The surface this nanobody covered was a patchwork of loops, helices and strands, with aromatic and aliphatic side chains lying among exposed backbone groups and positive charges. It belonged to a winged helix DNA-binding domain-containing protein from Cryobacterium.

The target sequence: MPAALSRADVVRLRLGAQGLAGQPLADAIAVTERMLAVQAQDYPAGQWALGVRSPGTTRSQLQASVSAGEIVRSWPMRGTLHFVPARELGWMQGLTTPRLLQKTRTINERLGLDATVLERAREAAFAALTGQKQLSRAEFMTMLQAAGLSTESQRGYHTIAHLALTGTLCWGRQIGTQQGLVLLDEWVPNPRRLERDEALGEFVYRYFLGHGPATLVDFAWWSQLTVADAKTGLAVARERLTEV

The starting nanobody: QVQLVESGGGLVQAGDSLRLSCAASGRTFSLYNMGWFRQALGKEREFVAVIYSIGDSTYYTDSVKGRFTISRDNAKNTVYLQMNSLKPEDTAVYYCARSLLDFIDPSEVMGFMDYWGQGTQVTVSS

Predicted complex (target, then binder):
Amino acid sequence: MPAALSRADVVRLRLGAQGLAGQPLADAIAVTERMLAVQAQDYPAGQWALGVRSPGTTRSQLQASVSAGEIVRSWPMRGTLHFVPARELGWMQGLTTPRLLQKTRTINERLGLDATVLERAREAAFAALTGQKQLSRAEFMTMLQAAGLSTESQRGYHTIAHLALTGTLCWGRQIGTQQGLVLLDEWVPNPRRLERDEALGEFVYRYFLGHGPATLVDFAWWSQLTVADAKTGLAVARERLTEV
Amino acid sequence: QVQLVESGGGLVQAGDSLRLSCAASGRTFSLYNMGWFRQALGKEREFVAVIYSIGDSTYYTDSVKGRFTISRDNAKNTVYLQMNSLKPEDTAVYYCARSLLDFIDPSEVMGFMDYWGQGTQVTVSS
């Protein structure tokens, strides 16, 4: 049997997998493909995290990839903002958002955002944005108000968040210092579609590709999936992985 | 059942330091972004500082940069605000708040907060 990996070996392999050692990745798109999700809650720090893994990528090139819809900044898991490959967002949210939506439902109900109000908001969003239109967040708030939907007491932001988490909206082009809101189905017209078990396997595989060596518990923490779902994903992905 | 309880407020002199604490209930503290806000008498509540749940990234309003430090201890379910070089204009009720979701832009941080503490008074005399 080969010797077990030392801590130094694990660190070295993780740095290589994450594009921080060895051959650098070609561009921001390659970085997001390798990592699947790159933390972006602090937008400048997220840009730096992409750039350090792909020397030569400019801020302008990153912004162009976001504006072209190749990379999206969204909530793929944990309620945390990440840069992700745009076509991967849908299946990731399909796996990760059910548990999060249970928690946001409680918050939304305290704010008076029940299912009926949120469905009216969804319909208003389709009416305003269909046809590849974009609204700034301020314009979207004004649209909600014109449709008789209150945005006071944080209702507007929580309405937008709900519509993003449920796959109606995403962020599109940069408008000044912020991103505008667009319909997800129009912004990402060719999403990768994976059945649940297939998606679990892909999620596990992509985690170990960009973050390994790691444990299945590390993946469950990172993804916010249950250990049972993580085990299902591992079973599907095992032929693509090496146990160390 | 969420509870956020601020403590550590009081009366201090200009130039002094003070450390605020916010104790949160529950096992899910580590999932939440935590923020400090303040409201001076007769004014609207304003953002002071925020720390994200992951990555330890922080943001501060301009008037406190370099003087205040937000930090968190997930093992103790506590977020802190270390306030140095206090000025009379820092006098306010300080509120702790939390957000399950990251906000897209720091200017929108208040709009994403989903629960607020009851506040602790800080008074800075000249």
């Amino acid at each position: 049997m080969p010797a077990a990996l030392s801590r130094a070996d694990v660190v070295r392999l993780r740095l290589g997998a994450q594009g921080l050692a060895g051959q650098p990745l070609a561009d921001a798109i390659a970085v997001t493909e390798r990592m699947l999700a790159v933390q972006a809650q602090d937008y400048p720090a997220g840009q730096w995290a992409l750039g350090v893994r792909s020397p030569g990528t400019t801020r302008s090139q990153l912004q162009a990839s976001v504006s072209a819809g190749e990379i999206v900044r969204s909530w793929p898991m944990r309620g945390t903002l990440h840069f992700v490959p745009a076509r991967e967002l849908g299946w990731m949210q399909g796996l990760t958002t059910p548990r999060l939506l249970q928690k946001t439902r409680t918050i939304n109900e305290r704010l008076g955002l029940d299912a009926t109000v949120l469905e009216r908001a969804r319909e208003a969003a389709f009416a305003a944005l269909t046809g590849q239109k974009q609204l700034s967040r301020a314009e979207f708030m004004t649209m909600l108000q014109a449709a008789g939907l209150s945005t006071e007491s944080q209702r507007g932001y929580h309405t937008i968040a709900h519509l993003a988490l449920t796959g109606t909206l995403c962020w599109g082009r940069q408008i000044g210092t912020q991103q505008g809101l667009v319909l997800l189905d129009e912004w990402v017209p060719n999403p990768r579609r994976l059945e649940r078990d297939e998606a679990l396997g892909e999620f596990v595989y992509r985690y170990f590709l960009g973050h390994g060596p790691a444990t299945l518990v590390d993946f469950a923490w990172w993804s916010q999936l249950t250990v049972a779902d993580a085990k299902t994903g591992l079973a599907v992905a095992r032929e693509r992985l090496t146990e160390v | 059942q969420v509870q956020l309880v601020e403590s550590g407020g009081g009366l201090v002199q200009a130039g002094d330091s003070l450390r605020l604490s916010c104790a949160a209930s529950g096992r899910t503290f580590s999932l939440y972004n935590m923020g400090w806000f303040r409201q001076a008498l007769g004014k609207e509540r304003e953002f002071v500082a925020v720390i994200y749940s992951i990555g330890d990234s922080t943001y501060y309003t301009d008037s406190v940069k370099g003087r205040f430090t937000i930090s968190r201890d997930n093992a103790k379910n506590t977020v802190y605000l270390q306030m140095n070089s206090l000025k009379p204009e820092d006098t306010a009720v300080y509120y702790c708040a939390r957000s399950l979701l990251d906000f897209i832009d720091p200017s929108e941080v208040m709009g994403f907060m989903d629960y607020w503490g009851q506040g602790t008074q800080v008074t800075v005399s000249s």

Every structure and binding effect here was computed rather than measured, so even the plausible ones remain predictions. Numbering runs sequentially along each chain, with no antibody scheme applied.

At the start, the binder's CDR3 loop supplied most of the interface. Its L101 lay against target W75, G79 and L165, its D102 hydrogen-bonded to target W75, G79 and L81, and its E108 formed a salt bridge with target R137. From CDR2, Y52 and I54 met target Q41. Each mutant was made from the best design so far, the incumbent, and compared with it. Changes always refer to the binder.

## L101F

With L101F, predicted binding was far weaker. The leucine had fitted against target W75, G79 and L165, but the mutant could not be placed reliably on the target. Phenylalanine is also hydrophobic, so its larger, more rigid shape may have been the difficulty.

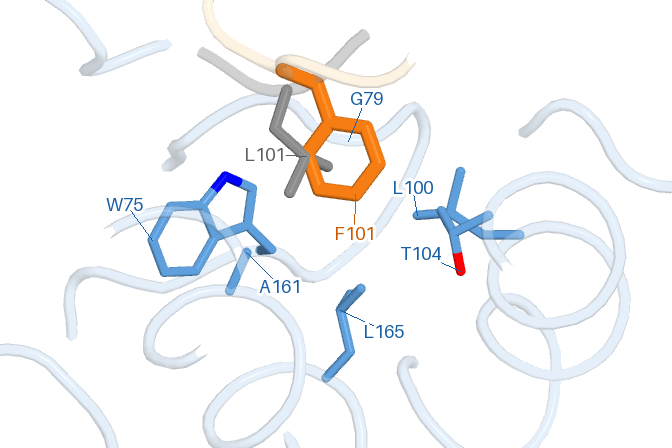
L101F among target W75, G79, L100 and L165, with the old side chain gray, the new one orange and target residues blue. Only one of the repeated predictions is pictured each time, with dashes for its possible hydrogen bonds; only those that persist from model to model count as bonds in the text.

## Y52V and L101K

Combining Y52V with L101K gave a mutant that scored far below the incumbent. No trustworthy complex emerged. Valine removed the ring and hydroxyl that had engaged target Q41, while lysine brought a charge to the greasy patch around target W75 and L165. Either could have been responsible.

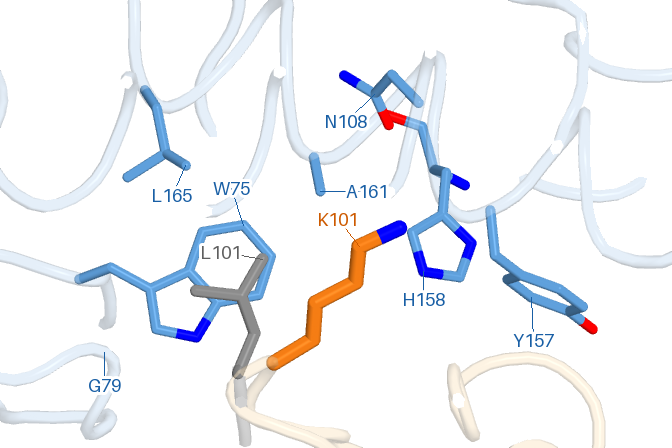
L101K laid onto the earlier pose, near target W75, Y157, H158 and L165.

## E108D

E108D, in CDR3, was expected to reduce affinity sharply. The glutamate had paired with target R137 and rested against target Y157. Aspartate keeps the charge but is one carbon shorter, so reach may have mattered in this setting, although the mutant's placement was too uncertain to tell.

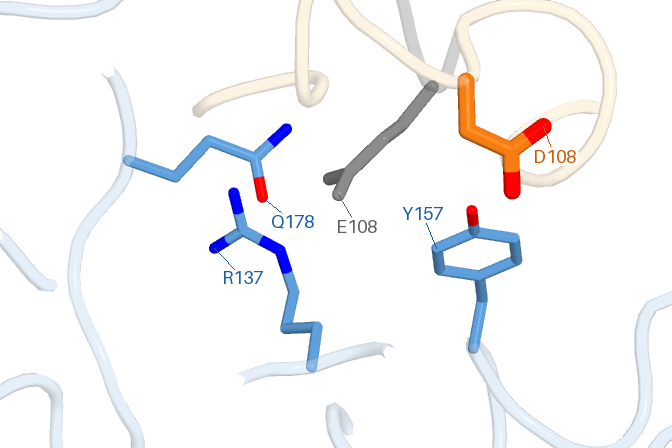
E108D overlaid on the earlier pose, with target R137, Y157 and Q178.

## D105N

The nearby change D105N also scored far below the incumbent. The aspartate had only grazed target R137, T177 and Q178, and the mutant had no dependable pose. Losing a negative charge near an arginine might have contributed, but such faint contacts did not explain so large a drop.

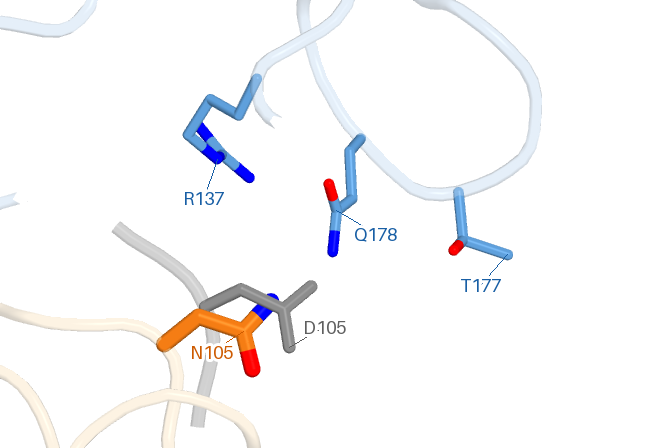
D105N laid onto the earlier pose, beside target R137, T177 and Q178.

## D105Y and F112V

Together, D105Y and F112V left predicted binding about the same, and the incumbent stayed. The new tyrosine leaned on target Q178 and hydrogen-bonded to the backbone of target Q179. Meanwhile, valine gave up the phenylalanine's packing against target W75 and Y157, only brushing target H158. A gain may have offset a loss. Evidently the charge at binder position 105 was dispensable in this combination.

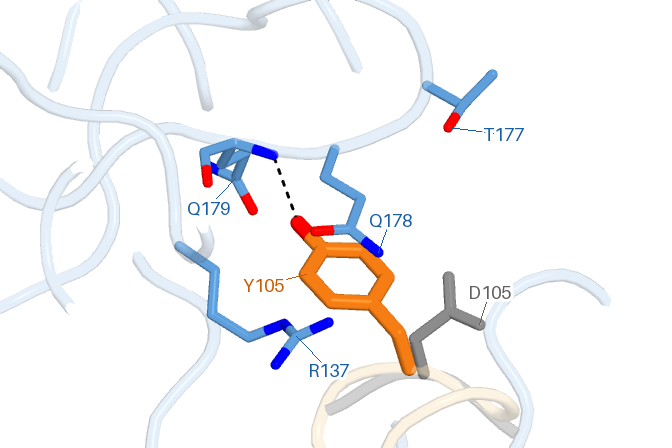
D105Y with target R137, T177, Q178 and Q179.

## I54D

Predicted binding became much weaker with I54D in CDR2. Isoleucine had nestled against target Q39, R78 and T80, with its backbone bonded to target Q41. The mutant found no convincing placement. Although an acid near an arginine sounds attractive, this spot probably valued nonpolar packing, and stripping water from a carboxylate is costly.

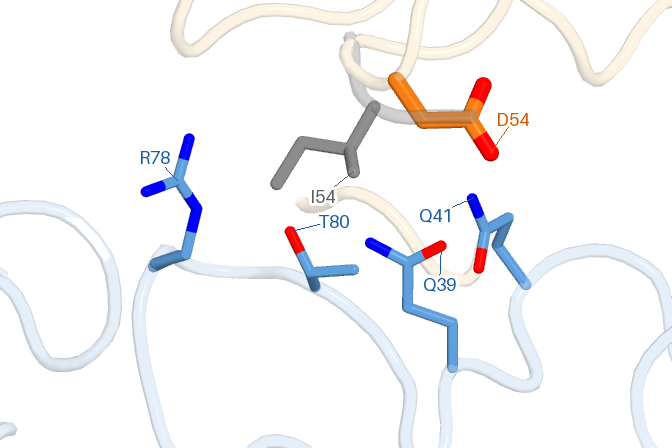
I54D superimposed on the earlier pose, among target Q39, Q41, R78 and T80.

## L100K and L101P

The adjacent changes L100K and L101P were expected to reduce affinity greatly. Binder L100 had touched the target's own L100 and I107, extending the hydrophobic contact made by binder L101. Lysine added charge there, and proline restricted the loop's backbone. With no reliable model of the complex, neither could be singled out.

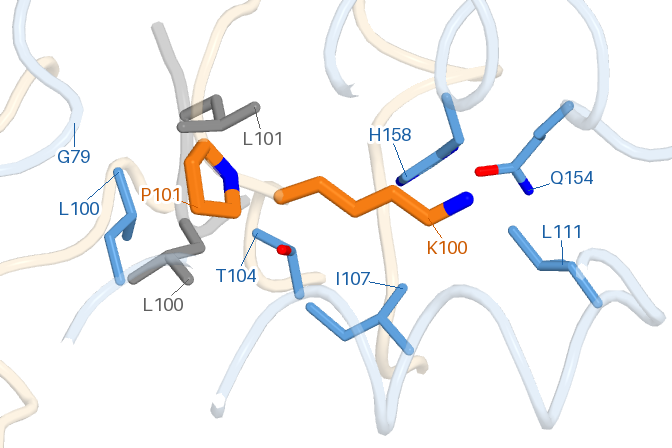
L100K and L101P laid onto the earlier pose, near target G79, L100, T104 and I107.

## D102V and I104T

The mutant carrying D102V and I104T scored far below the incumbent. Valine kept none of the hydrogen bonds that binder D102 had made to target W75, G79 and L81. Binder I104 had bonded through its backbone to target R73 and packed against target L81, R137 and W171, whereas threonine sat by target Q41 and D42. Binder F103 took over the contacts with R137 and W171, suggesting that the loop had shifted.

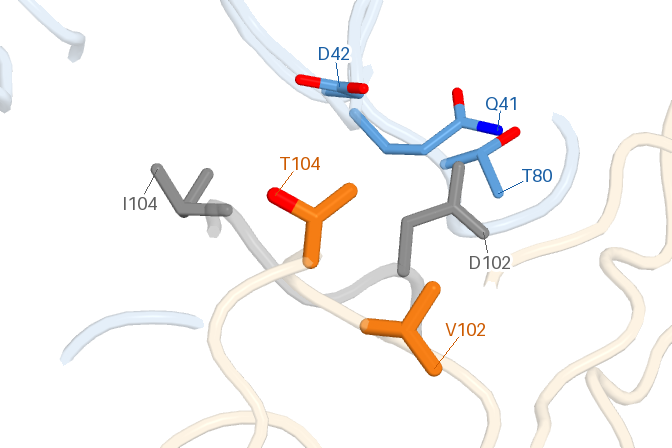
D102V and I104T with target Q41, D42 and T80, the old binder laid onto the new pose.

## F103I

F103I made predicted binding weaker. Both side chains merely skimmed target R73 and L81, with isoleucine also close to target Q41. Elsewhere, binder L100 lost target I107 and binder I104 lost target R137. The phenylalanine may have helped shape CDR3, since its direct contacts explained little.

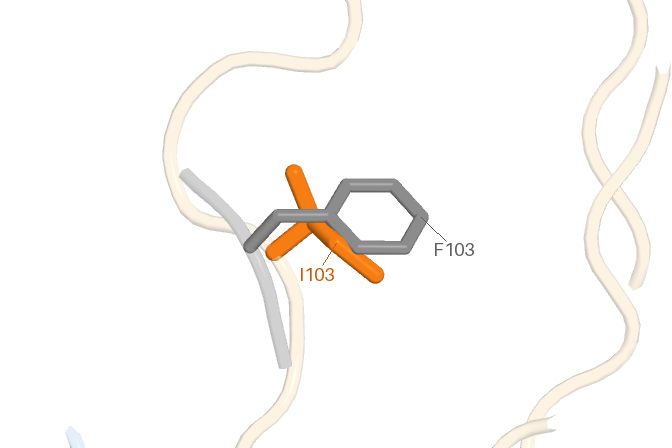
F103I, with no target residue close enough to be drawn.

## G111T

A large loss of affinity was predicted for G111T. This CDR3 glycine had made only glancing contact with target Q154, Y157 and H158, and the mutant's position on the target was unresolved. Threonine branches right beside the backbone, which may have suited neither the available space nor the loop's conformation.

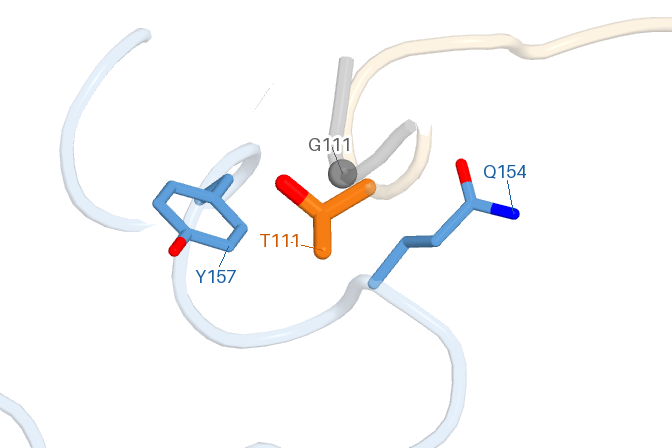
G111T overlaid on the earlier pose, beside target Q154 and Y157.

## L31D

L31D, in CDR1, was expected to enhance affinity, and this mutant became the incumbent. Leucine had scarcely reached target K103 and Q224, while aspartate formed a salt bridge with that lysine. Turning an underused hydrophobic residue into a charge partner probably drove the gain. Binder E108 and M110 also gained hydrogen bonds to target Y157 and Q154, respectively. The two packing contacts lost with F103I disappeared here too, so neither seemed essential.

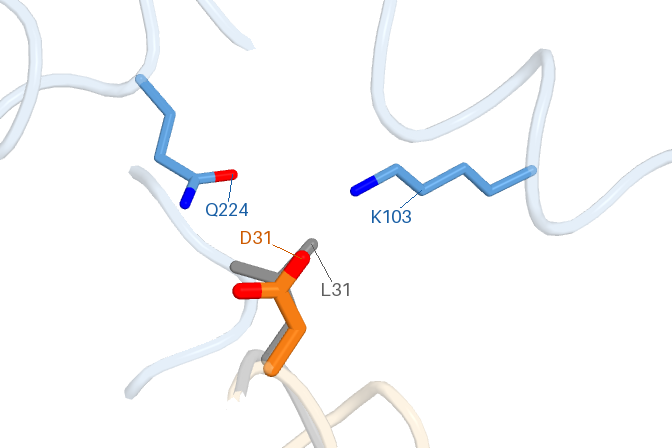
L31D with target K103 and Q224.

## D31L and I104T

Pairing the reversal D31L with I104T made predicted binding far weaker. The reversal removed the partner for target K103, and threonine put a smaller, polar group where isoleucine had met target W75, L81 and W171. This mutant was simply the starting nanobody plus I104T, yet unlike the start it had no credible pose. That pointed to a need for hydrophobic bulk at binder position 104.

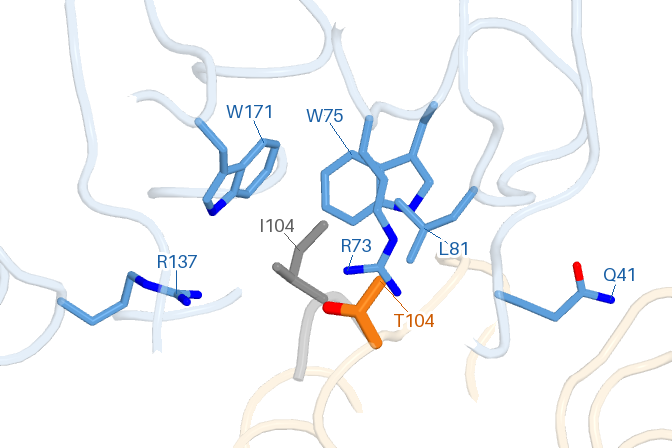
I104T laid onto the earlier pose, among target R73, W75, L81 and W171.

## G111D and F112Y

G111D with F112Y scored below the incumbent. The aspartate gained hydrogen bonds to target Y157 and, through its backbone, Q154. The tyrosine kept the phenylalanine's contact with target W75 but not Y157, and binder E108 and M110 lost their recently gained hydrogen bonds. The new bonds thus seemed to replace existing ones at some cost in packing, though the two changes could not be separated.

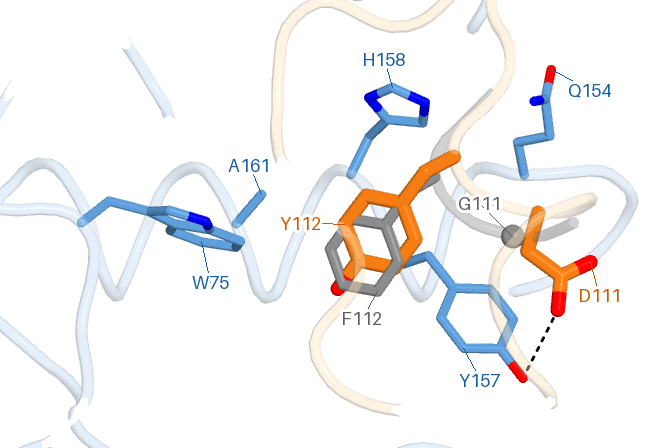
G111D and F112Y with target W75, Q154, Y157 and H158.

## L101F in the D31 background

Tried again with binder D31 present, L101F was expected to reduce affinity. This time the complex could be modelled. The ring retained the leucine's contacts with target W75, G79, L100 and L165 and added target T104 and A161, while binder E108 lost its hydrogen bond to target Y157. Touching more of the target did not help, perhaps because the extra bulk disturbed the rest of the loop.

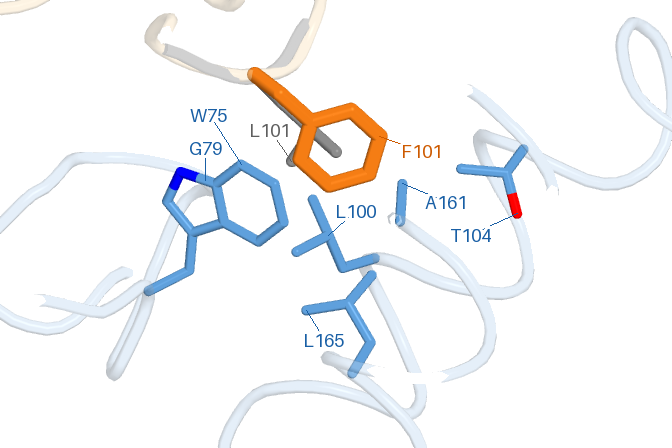
L101F surrounded by target W75, G79, L100, T104, A161 and L165.

## Y52F and E108D

With Y52F and E108D together, predicted binding was stronger, and both changes were kept. Phenylalanine still rested on target Q41, without the tyrosine's hydrogen bond. Aspartate preserved the salt bridge to target R137 and the hydrogen bond to target Y157, but let go of target Q178. Binder D105 and G111 gained hydrogen bonds to target Q179 and Q154, respectively, and binder F112 reached target A161, although binder L101 lost target L100.

The shorter acid may have let CDR3 settle differently. However, E108D alone had scored far below the starting design, so its effect apparently depended on binder D31, F52 or both, and neither new change could take sole credit.

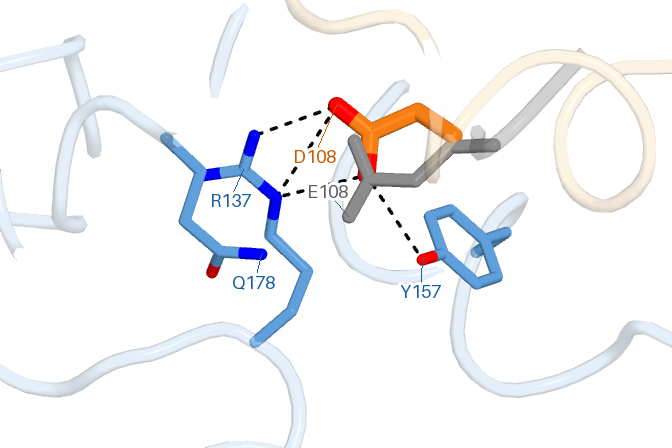
E108D beside target R137, Y157 and Q178.

## What the predictions favored

The best design overall carried L31D, Y52F and E108D. It scored far above the starting nanobody, and its interface was modelled with confidence.

Its sequence: QVQLVESGGGLVQAGDSLRLSCAASGRTFSDYNMGWFRQALGKEREFVAVIFSIGDSTYYTDSVKGRFTISRDNAKNTVYLQMNSLKPEDTAVYYCARSLLDFIDPSDVMGFMDYWGQGTQVTVSS

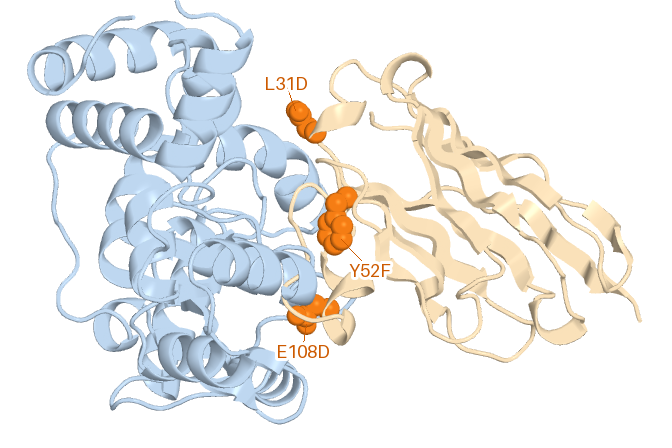
The whole final complex, with the target pale blue, the binder pale orange and the side chains that differ from the start as orange spheres.

The predictions favored a binder whose CDR3 laid well-fitted hydrophobic side chains around target W75: leucine at 101 toward target L165, isoleucine at 104 against target L81 and W171, and phenylalanine at 112 against target Y157. Among them, binder D102 supplied hydrogen bonds to the target loop holding G79 and L81. In CDR2, the preferred residues were a nonpolar one at 54 and an aromatic ring at 52, whose hydroxyl was dispensable in the final combination.

Around that core, the predictions favored acids facing the target's positive charges, with binder D31 at target K103 and binder D105 and D108 at target R137. The best length for the acid at 108 depended on the rest of the binder, and tyrosine at 105 was tolerated alongside valine at 112.

On the binder, they argued against extra bulk at 101, an acid at 54, isoleucine at 103, threonine at 104 and asparagine at 105. Mutants that replaced G111 or D102, or put lysine or proline into the leucine pair at 100 and 101, also scored below the incumbent, though most of those carried a second change.